The target is a YdhG-like domain-containing protein.

Target sequence: MKNYAAKTIDEYIAHASKGAQPKLKELRKLIQLTIPEAEESIKWGIPFYMYHGMLGGFSVFKSHISFGLGGPRLSAKLRADLLKKGYETGAKIIQIKFNQKIPTAVIKGILKNQARINKAQKGINK

Starting binder sequence: SSKDEYLKKAALKYLKMMEKEGLIPSEFLKYLAKKYSASELLEFIYEWFGVTIKELIEIVEKQ

Predicted structure:
Amino acid sequence: MKNYAAKTIDEYIAHASKGAQPKLKELRKLIQLTIPEAEESIKWGIPFYMYHGMLGGFSVFKSHISFGLGGPRLSAKLRADLLKKGYETGAKIIQIKFNQKIPTAVIKGILKNQARINKAQKGINK
Amino acid sequence: SSKDEYLKKAALKYLKMMEKEGLIPSEFLKYLAKKYSASELLEFIYEWFGVTIKELIEIVEKQ
């Protein structure tokens, strides 16, 4: 995986392994459908999303992708619930294996909540 | 020897722990280490892992 030189998310996905590409496209589509106004870019060598501030991002590994939160850490309860469903996590990371379903409801909720927080902070004078 | 050198070593030590846990790939760690300054790595760690500078220092100094 030599995609840290990618300048666009299209390039990032194209440089990923063939096994990873469908899951990366699926996660990208989910983010775009959830927050259509979010801006895509490459930051830190990986896909990054901005919507009135940092929304989140994702990265690819040999056998999984990681969805990174733009806001607060995952609660201990949510991490425990995700683990019961087979998802490994870090403080602000959800891991999704290439053959594993994206935890769509969880990720949509995270994205929408962060978008609300960001917009409220940036749109004070609306 | 400088504060920046100390902080960069601490950031890379933390990222090496994350690599060992499978949370970042080895090639990504090499890219970050080569490309970015101490302050940029600390910003990445906060944004991606949610770990403040204070927490980072505590974590890496416990080793």

Every structure and binding outcome here is a computed prediction, and nothing has been measured.

## Glu55 to Gln

We begin in the binder's fourth helix, with Glu55 to Gln. The starting design has no reliable placement on the target, so we can't say what the glutamate touches. Under this mutation, predicted affinity holds steady. The placement remains uncertain, and we keep the starting design as our parent sequence, the one each new variant is made from and compared with.

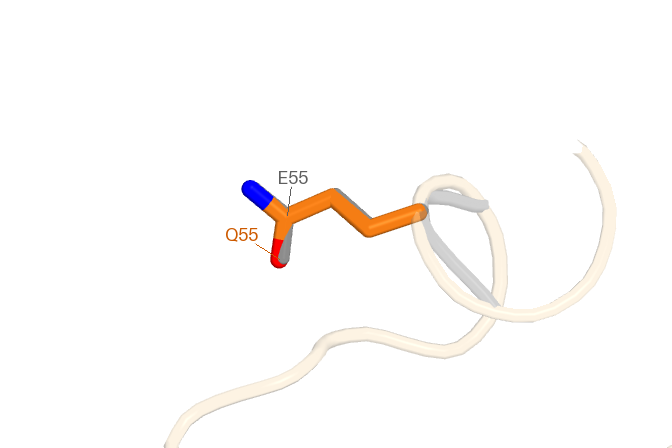
Glu55 to Gln, with the old side chain in gray and the new in orange; target residues, otherwise blue, are too distant to be drawn. These views use one predicted model apiece and draw its polar contacts as dashes; only those that persist from model to model count as bonds in the text.

## Pro25 to Ile

Next is Pro25 to Ile, in a binder loop whose partners are likewise unknown. This variant is expected to bind about as strongly as the parent sequence. Removing proline generally frees the backbone, but no convincing complex emerges, so the proline stays.

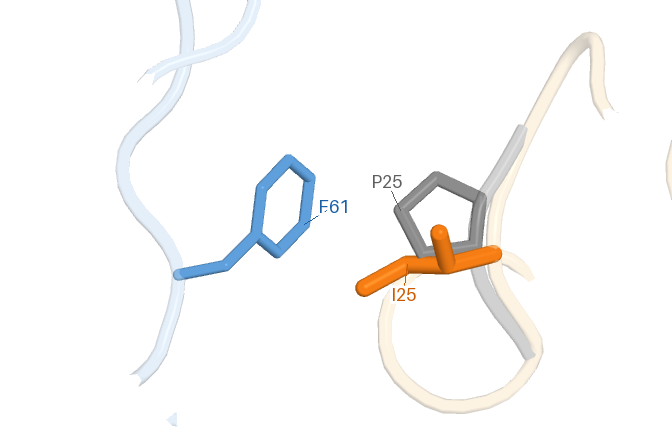
Pro25 to Ile, beside target Phe61.

## Phe49 to His

In the binder's third helix, Phe49 to His replaces a hydrophobic ring, whose contacts we can't assign, with a smaller, polar one. The mutation leaves predicted binding essentially unchanged. We still can't tell where the binder sits, and we keep phenylalanine.

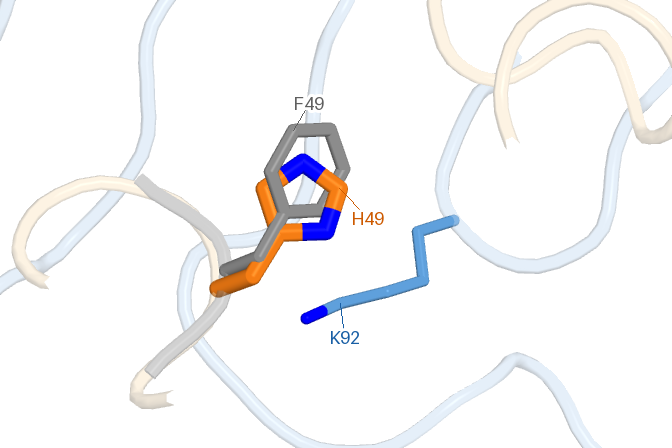
Phe49 to His, with target Lys92.

## Gly50 to Asp

One residue along, Gly50 to Asp adds negative charge at a binder loop position with no established partner. The variant's affinity is estimated to be close to that of the parent sequence. There is no dependable structure to interpret, and the mutation is set aside.

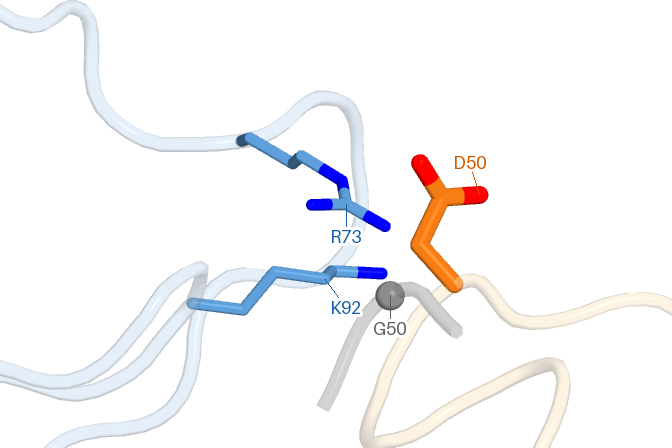
Gly50 to Asp, near target Arg73 and Lys92.

## Phe49 to Ala

Back in the third helix, Phe49 to Ala removes the binder's ring altogether, its contacts still undefined. Following this mutation, the modelled complex shows much the same binding. With the docking unresolved, that says little about what the ring might do in a settled interface. The parent sequence stands.

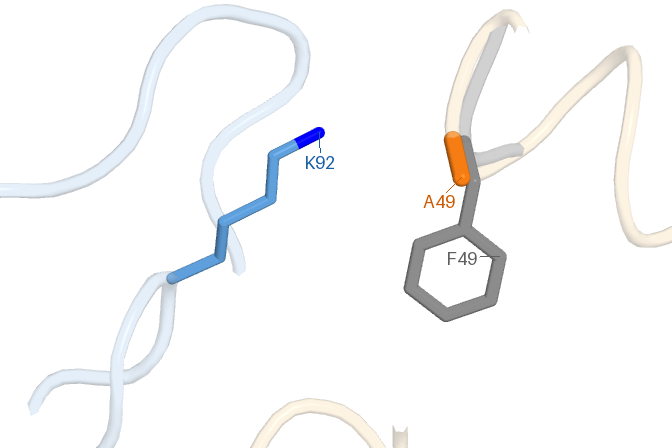
Phe49 to Ala, with target Lys92.

## Leu23 to Asn

Now take Leu23 to Asn, which puts a polar amide in a binder loop where we have no trustworthy contacts for the leucine. Introduce it and what you get is no real shift in predicted binding. The binder's position is as doubtful as before, and we retain leucine.

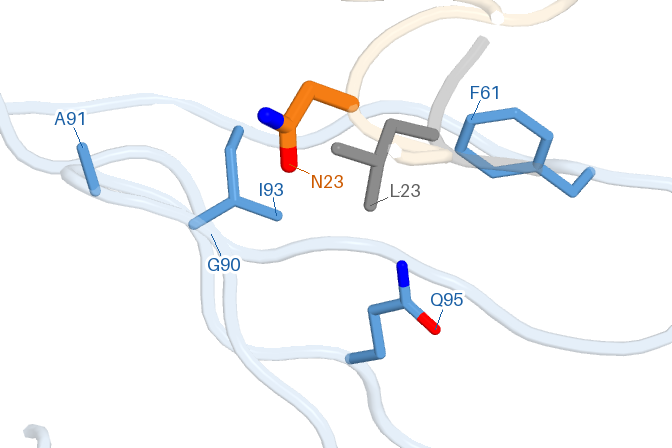
Leu23 to Asn, among target Phe61, Ile93 and Gln95.

## Glu47 to Asp

Glu47 to Asp shortens a side chain in the binder's third helix while preserving its charge. Again, we don't know what the original touches. Under this mutation, computed affinity goes down. Aspartate is generally less comfortable in a helix, which may contribute, but neither design docks clearly enough for contacts to explain the loss. We stay with glutamate.

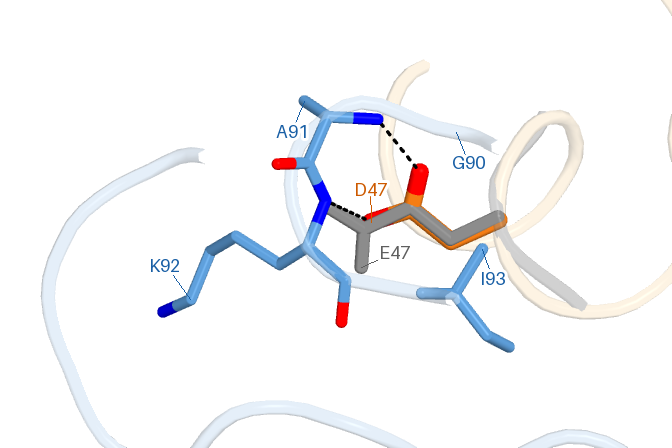
Glu47 to Asp, alongside target Gly90, Ala91, Lys92 and Ile93.

## Tyr36 to Glu

In the loop before the binder's third helix, Tyr36 to Glu exchanges a bulky ring, with no assignable contacts, for a flexible acid. This variant is predicted to bind more strongly, and it becomes the parent sequence.

We now have a credible complex, in which binder Glu36 just grazes target Trp44. So faint a contact hardly explains the gain. Possibly what matters is removing the tyrosine, which may have obstructed the approach to that target loop.

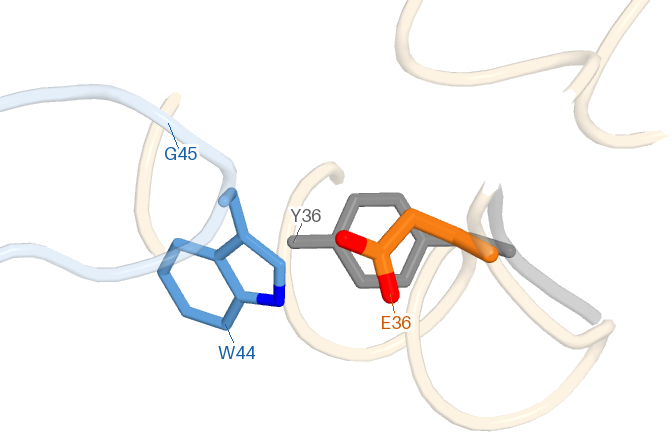
Tyr36 to Glu, next to target Trp44 and Gly45.

## Phe44 to Leu

The binder's Phe44, in its third helix, rests against the target's Trp44; the shared number is a coincidence. Phe44 to Leu keeps the position hydrophobic but removes the ring. The mutation greatly weakens predicted binding, and the binder can no longer be placed with confidence. Leucine presumably can't reproduce the fit of the phenyl ring against the tryptophan, so we keep phenylalanine.

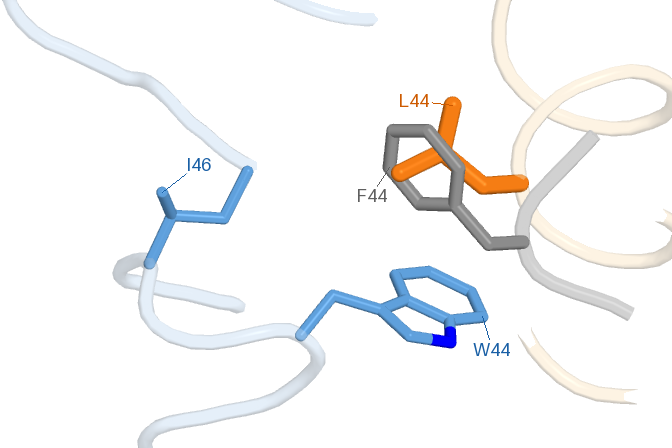
Binder Phe44 to Leu, with target Trp44 and Ile46.

## Glu47 to Phe

We return to binder position 47 with Glu47 to Phe. The glutamate lies against target Trp44, while its backbone hydrogen-bonds to target Lys92. The variant's affinity is estimated to be higher than that of the parent sequence, and we carry it forward.

The new ring meets target Trp44, Phe48, Gly56, Gly68 and Gly70. Think about that surface: aromatic side chains beside glycines, which leave the backbone accessible. A flat, hydrophobic ring plausibly suits it better than a carboxylate does. Meanwhile, binder Trp48 gives up target Phe48, Gly57 and Phe58, and binder Glu40 gains a salt bridge to target Lys43.

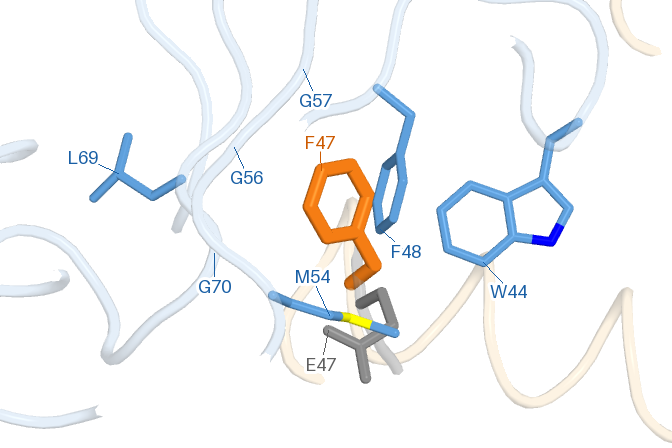
Glu47 to Phe, amid target Trp44, Phe48, Met54, Gly56 and Gly70.

## Phe47 to Leu

Phe47 to Leu puts a smaller, branched side chain on that same aromatic and glycine-rich target patch. Following this mutation, the modelled complex shows severely impaired binding.

Leucine touches target Trp44 and Met54, with a backbone hydrogen bond to target Lys92, but it misses the target's Phe48 and the glycines. Binder Trp48 leaves target Ser59 and returns to target Phe48, Gly57 and Phe58. Being hydrophobic seems insufficient without a ring's reach and flat face. Phenylalanine stays.

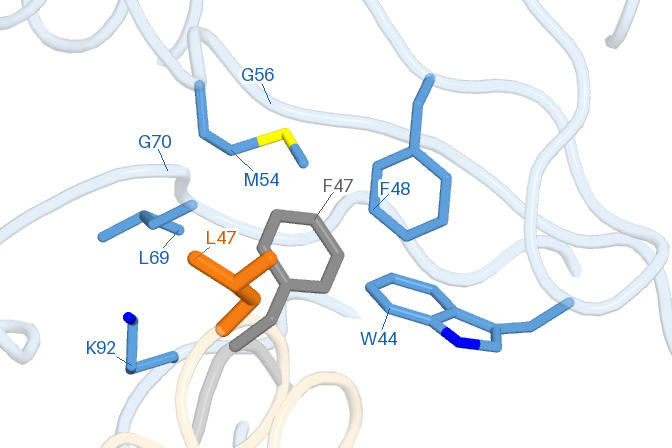
Phe47 to Leu, with target Trp44, Phe48, Met54 and Lys92.

## Glu40 to Arg

Glu40 to Arg reverses a charge in the binder's third helix. The glutamate pairs with target Lys43 and hydrogen-bonds to target Trp44 through both side chain and backbone. Introduce arginine and what you get is a steep decline in predicted binding.

The arginine keeps the backbone bond and leans on target Trp44, but it brings positive charge close to target Lys43. Binder Glu43 also loses its salt bridge to that lysine. Repulsion in place of both attractions is the likely cause, and we drop the mutation.

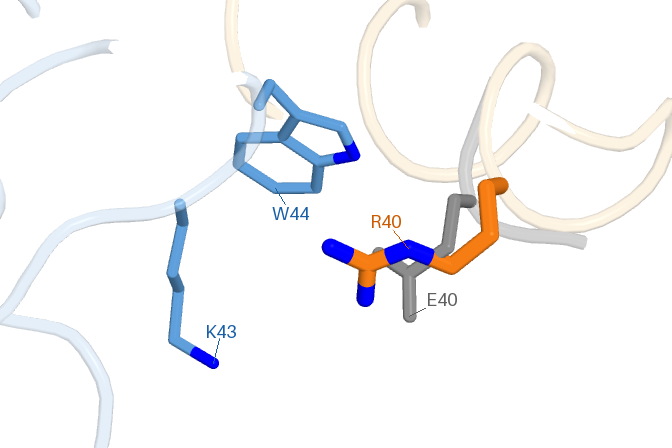
Glu40 to Arg, beside target Lys43 and Trp44.

## Gly50 to Arg

Next comes Gly50 to Arg. In the current parent sequence, the backbone of this loop glycine hydrogen-bonds to target Arg73. Under the mutation, predicted affinity falls sharply, so we keep glycine.

The variant has no well-defined docking, leaving us no new contacts to inspect. Arginine may be repelled by target Arg73 and Lys92, or it may crowd the site. Aspartate made little difference here earlier, though that was in a binder with no settled interface to lose.

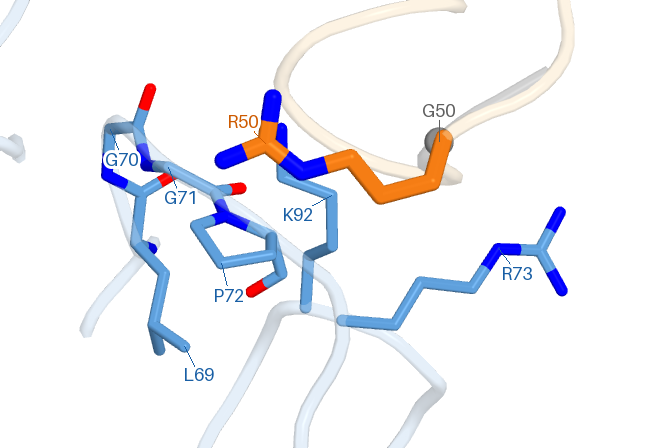
Gly50 to Arg, overlaid on the parent's pose near target Pro72, Arg73 and Lys92.

## Glu36 to Pro

Glu36 to Pro changes a binder loop residue that now lies against target Trp44. This variant is predicted to bind about as strongly as the parent sequence, which we retain.

Proline makes no consistent target contact, supporting the idea that losing tyrosine mattered more than gaining glutamate. Notice that binder Glu40 also loses its salt bridge to target Lys43 and a hydrogen bond to target Trp44. Giving up those bonds appears far more tolerable than reversing the charge.

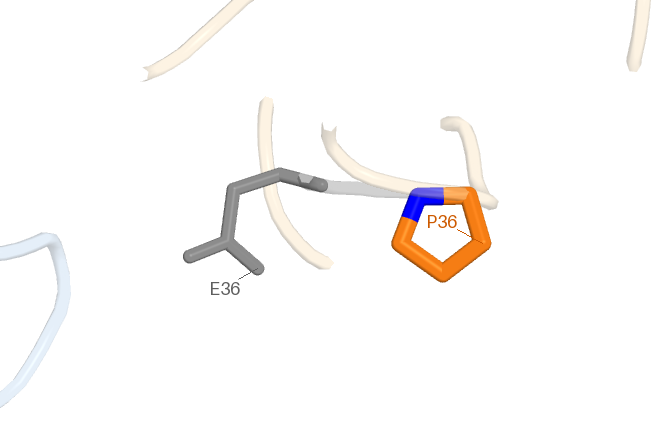
Glu36 to Pro, with no target residue near enough to be drawn.

## Phe44 to Trp

Phe44 to Trp enlarges the ring that the binder's third helix presents to target Trp44. The mutation weakens computed binding by a wide margin, and it is discarded.

The new ring still touches the target's tryptophan, but binder Glu36 no longer does. That loss alone is a poor explanation, since the proline variant tolerated it. With leucine also faring badly, I would infer that this position needs phenylalanine's particular size and shape.

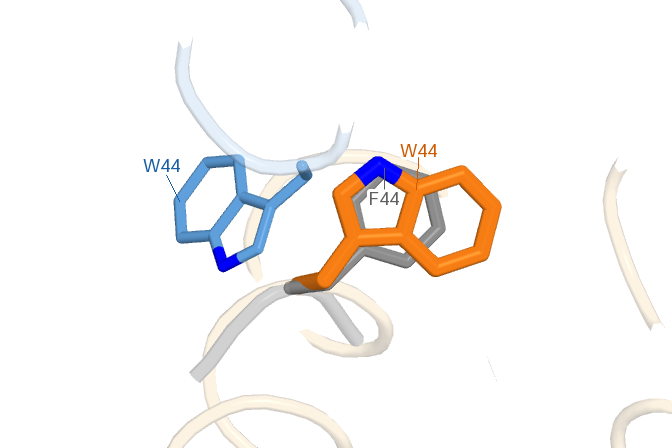
Binder Phe44 to Trp, against target Trp44.

## Phe47 to Tyr and Trp48 to Arg

Here two mutations arrive together in the binder's third helix: Phe47 to Tyr and Trp48 to Arg. The phenylalanine covers target Trp44, Phe48 and the nearby glycines, while the binder's tryptophan touches target Ile46, Ser59, Phe61, Ser66, Gly68 and Ile93. The variant's affinity is estimated to exceed that of the parent sequence, so both mutations go forward.

Binder Tyr47 occupies the same patch, adds target Met54 and Leu69, and hydrogen-bonds to the backbone of target Gly57. Its own backbone bonds to target Lys92, and that of binder Phe49 to target Arg73. Binder Arg48 touches only target Ile93. It is tempting to credit the tyrosine's hydroxyl, but neither mutation is tested alone, so the gain belongs to the pair.

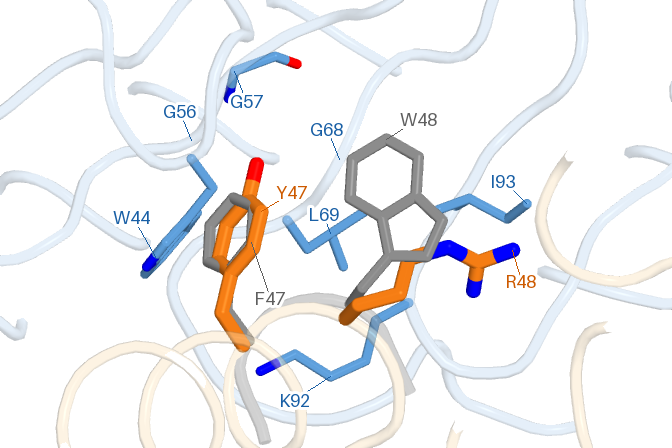
Phe47 to Tyr and Trp48 to Arg, with target Trp44, Gly57, Leu69, Lys92 and Ile93.

## Phe28 to His

Over in the binder's second helix, Phe28 to His alters a ring that sits against target Tyr4 and Ile46. Following this mutation, the modelled complex shows improved binding, and we adopt it.

Histidine keeps both contacts and adds a hydrogen bond to the backbone of target Trp44, while binder Leu32 now reaches that tryptophan too. The likely advantage is a ring that still packs but also offers a nitrogen for hydrogen bonding.

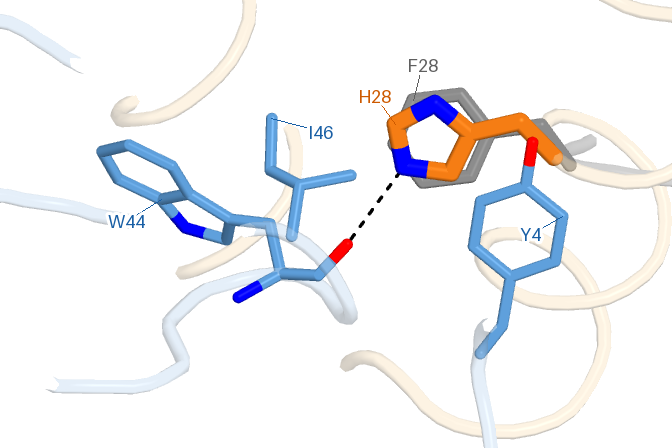
Phe28 to His, among target Tyr4, Trp44 and Ile46.

## Leu23 to Phe

Leu23 to Phe enlarges a binder loop residue that only brushes target Phe61, Ile93 and Gln95. Make this change and you get no appreciable shift in predicted binding. The ring settles against target Gly90, apparently trading one marginal contact for another, and the parent sequence stands.

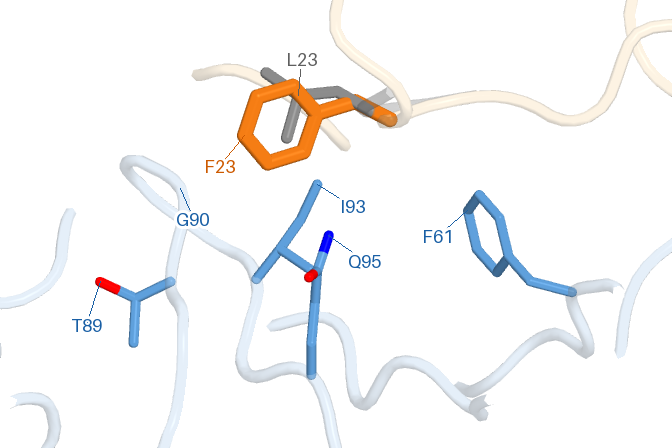
Leu23 to Phe, near target Phe61, Gly90, Ile93 and Gln95.

## The resulting design

The best design overall is the Phe28 to His variant, which also carries Tyr36 to Glu, Glu47 to Tyr and Trp48 to Arg relative to the start. It is predicted to bind far better than the starting design, with a confidently modelled interface.

Final binder sequence: SSKDEYLKKAALKYLKMMEKEGLIPSEHLKYLAKKESASELLEFIYYRFGVTIKELIEIVEKQ

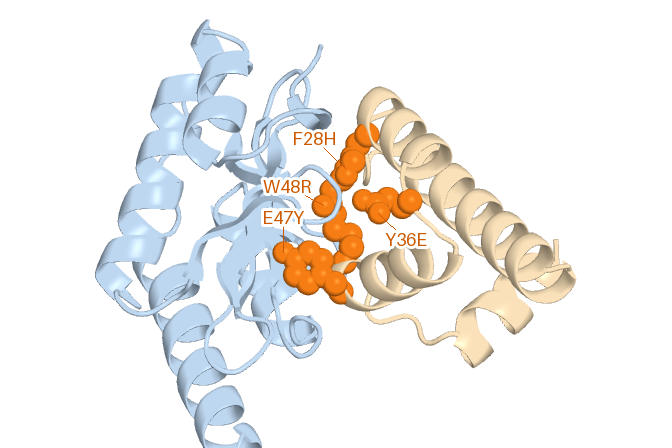
The whole final complex, with the target in pale blue, the binder in pale orange and the side chains that differ from the start as orange spheres.

## What this target wants

The predictions favor a binder that surrounds target Trp44, here using binder His28, Tyr31, Leu32, Glu36 and one face of the third helix. On that helix, they favor phenylalanine at 44 and an aromatic ring at 47, spread over target Phe48 and its neighboring glycines. Tyrosine at 47 paired with arginine at 48 is the best combination tried. At binder position 28, they prefer histidine, which both packs and hydrogen-bonds to the target backbone.

Around that core, they favor keeping the acids at binder positions 40 and 43, facing target Lys43, and the glycine at 50, whose backbone meets target Arg73. Binder position 36 accepts glutamate or proline, and extra bulk at 23 adds nothing evident.

What the predictions disfavor in the binder is tyrosine at 36, leucine or tryptophan at 44, leucine or an acid at 47, and arginine at 40 or 50, where the target already presents positive charge.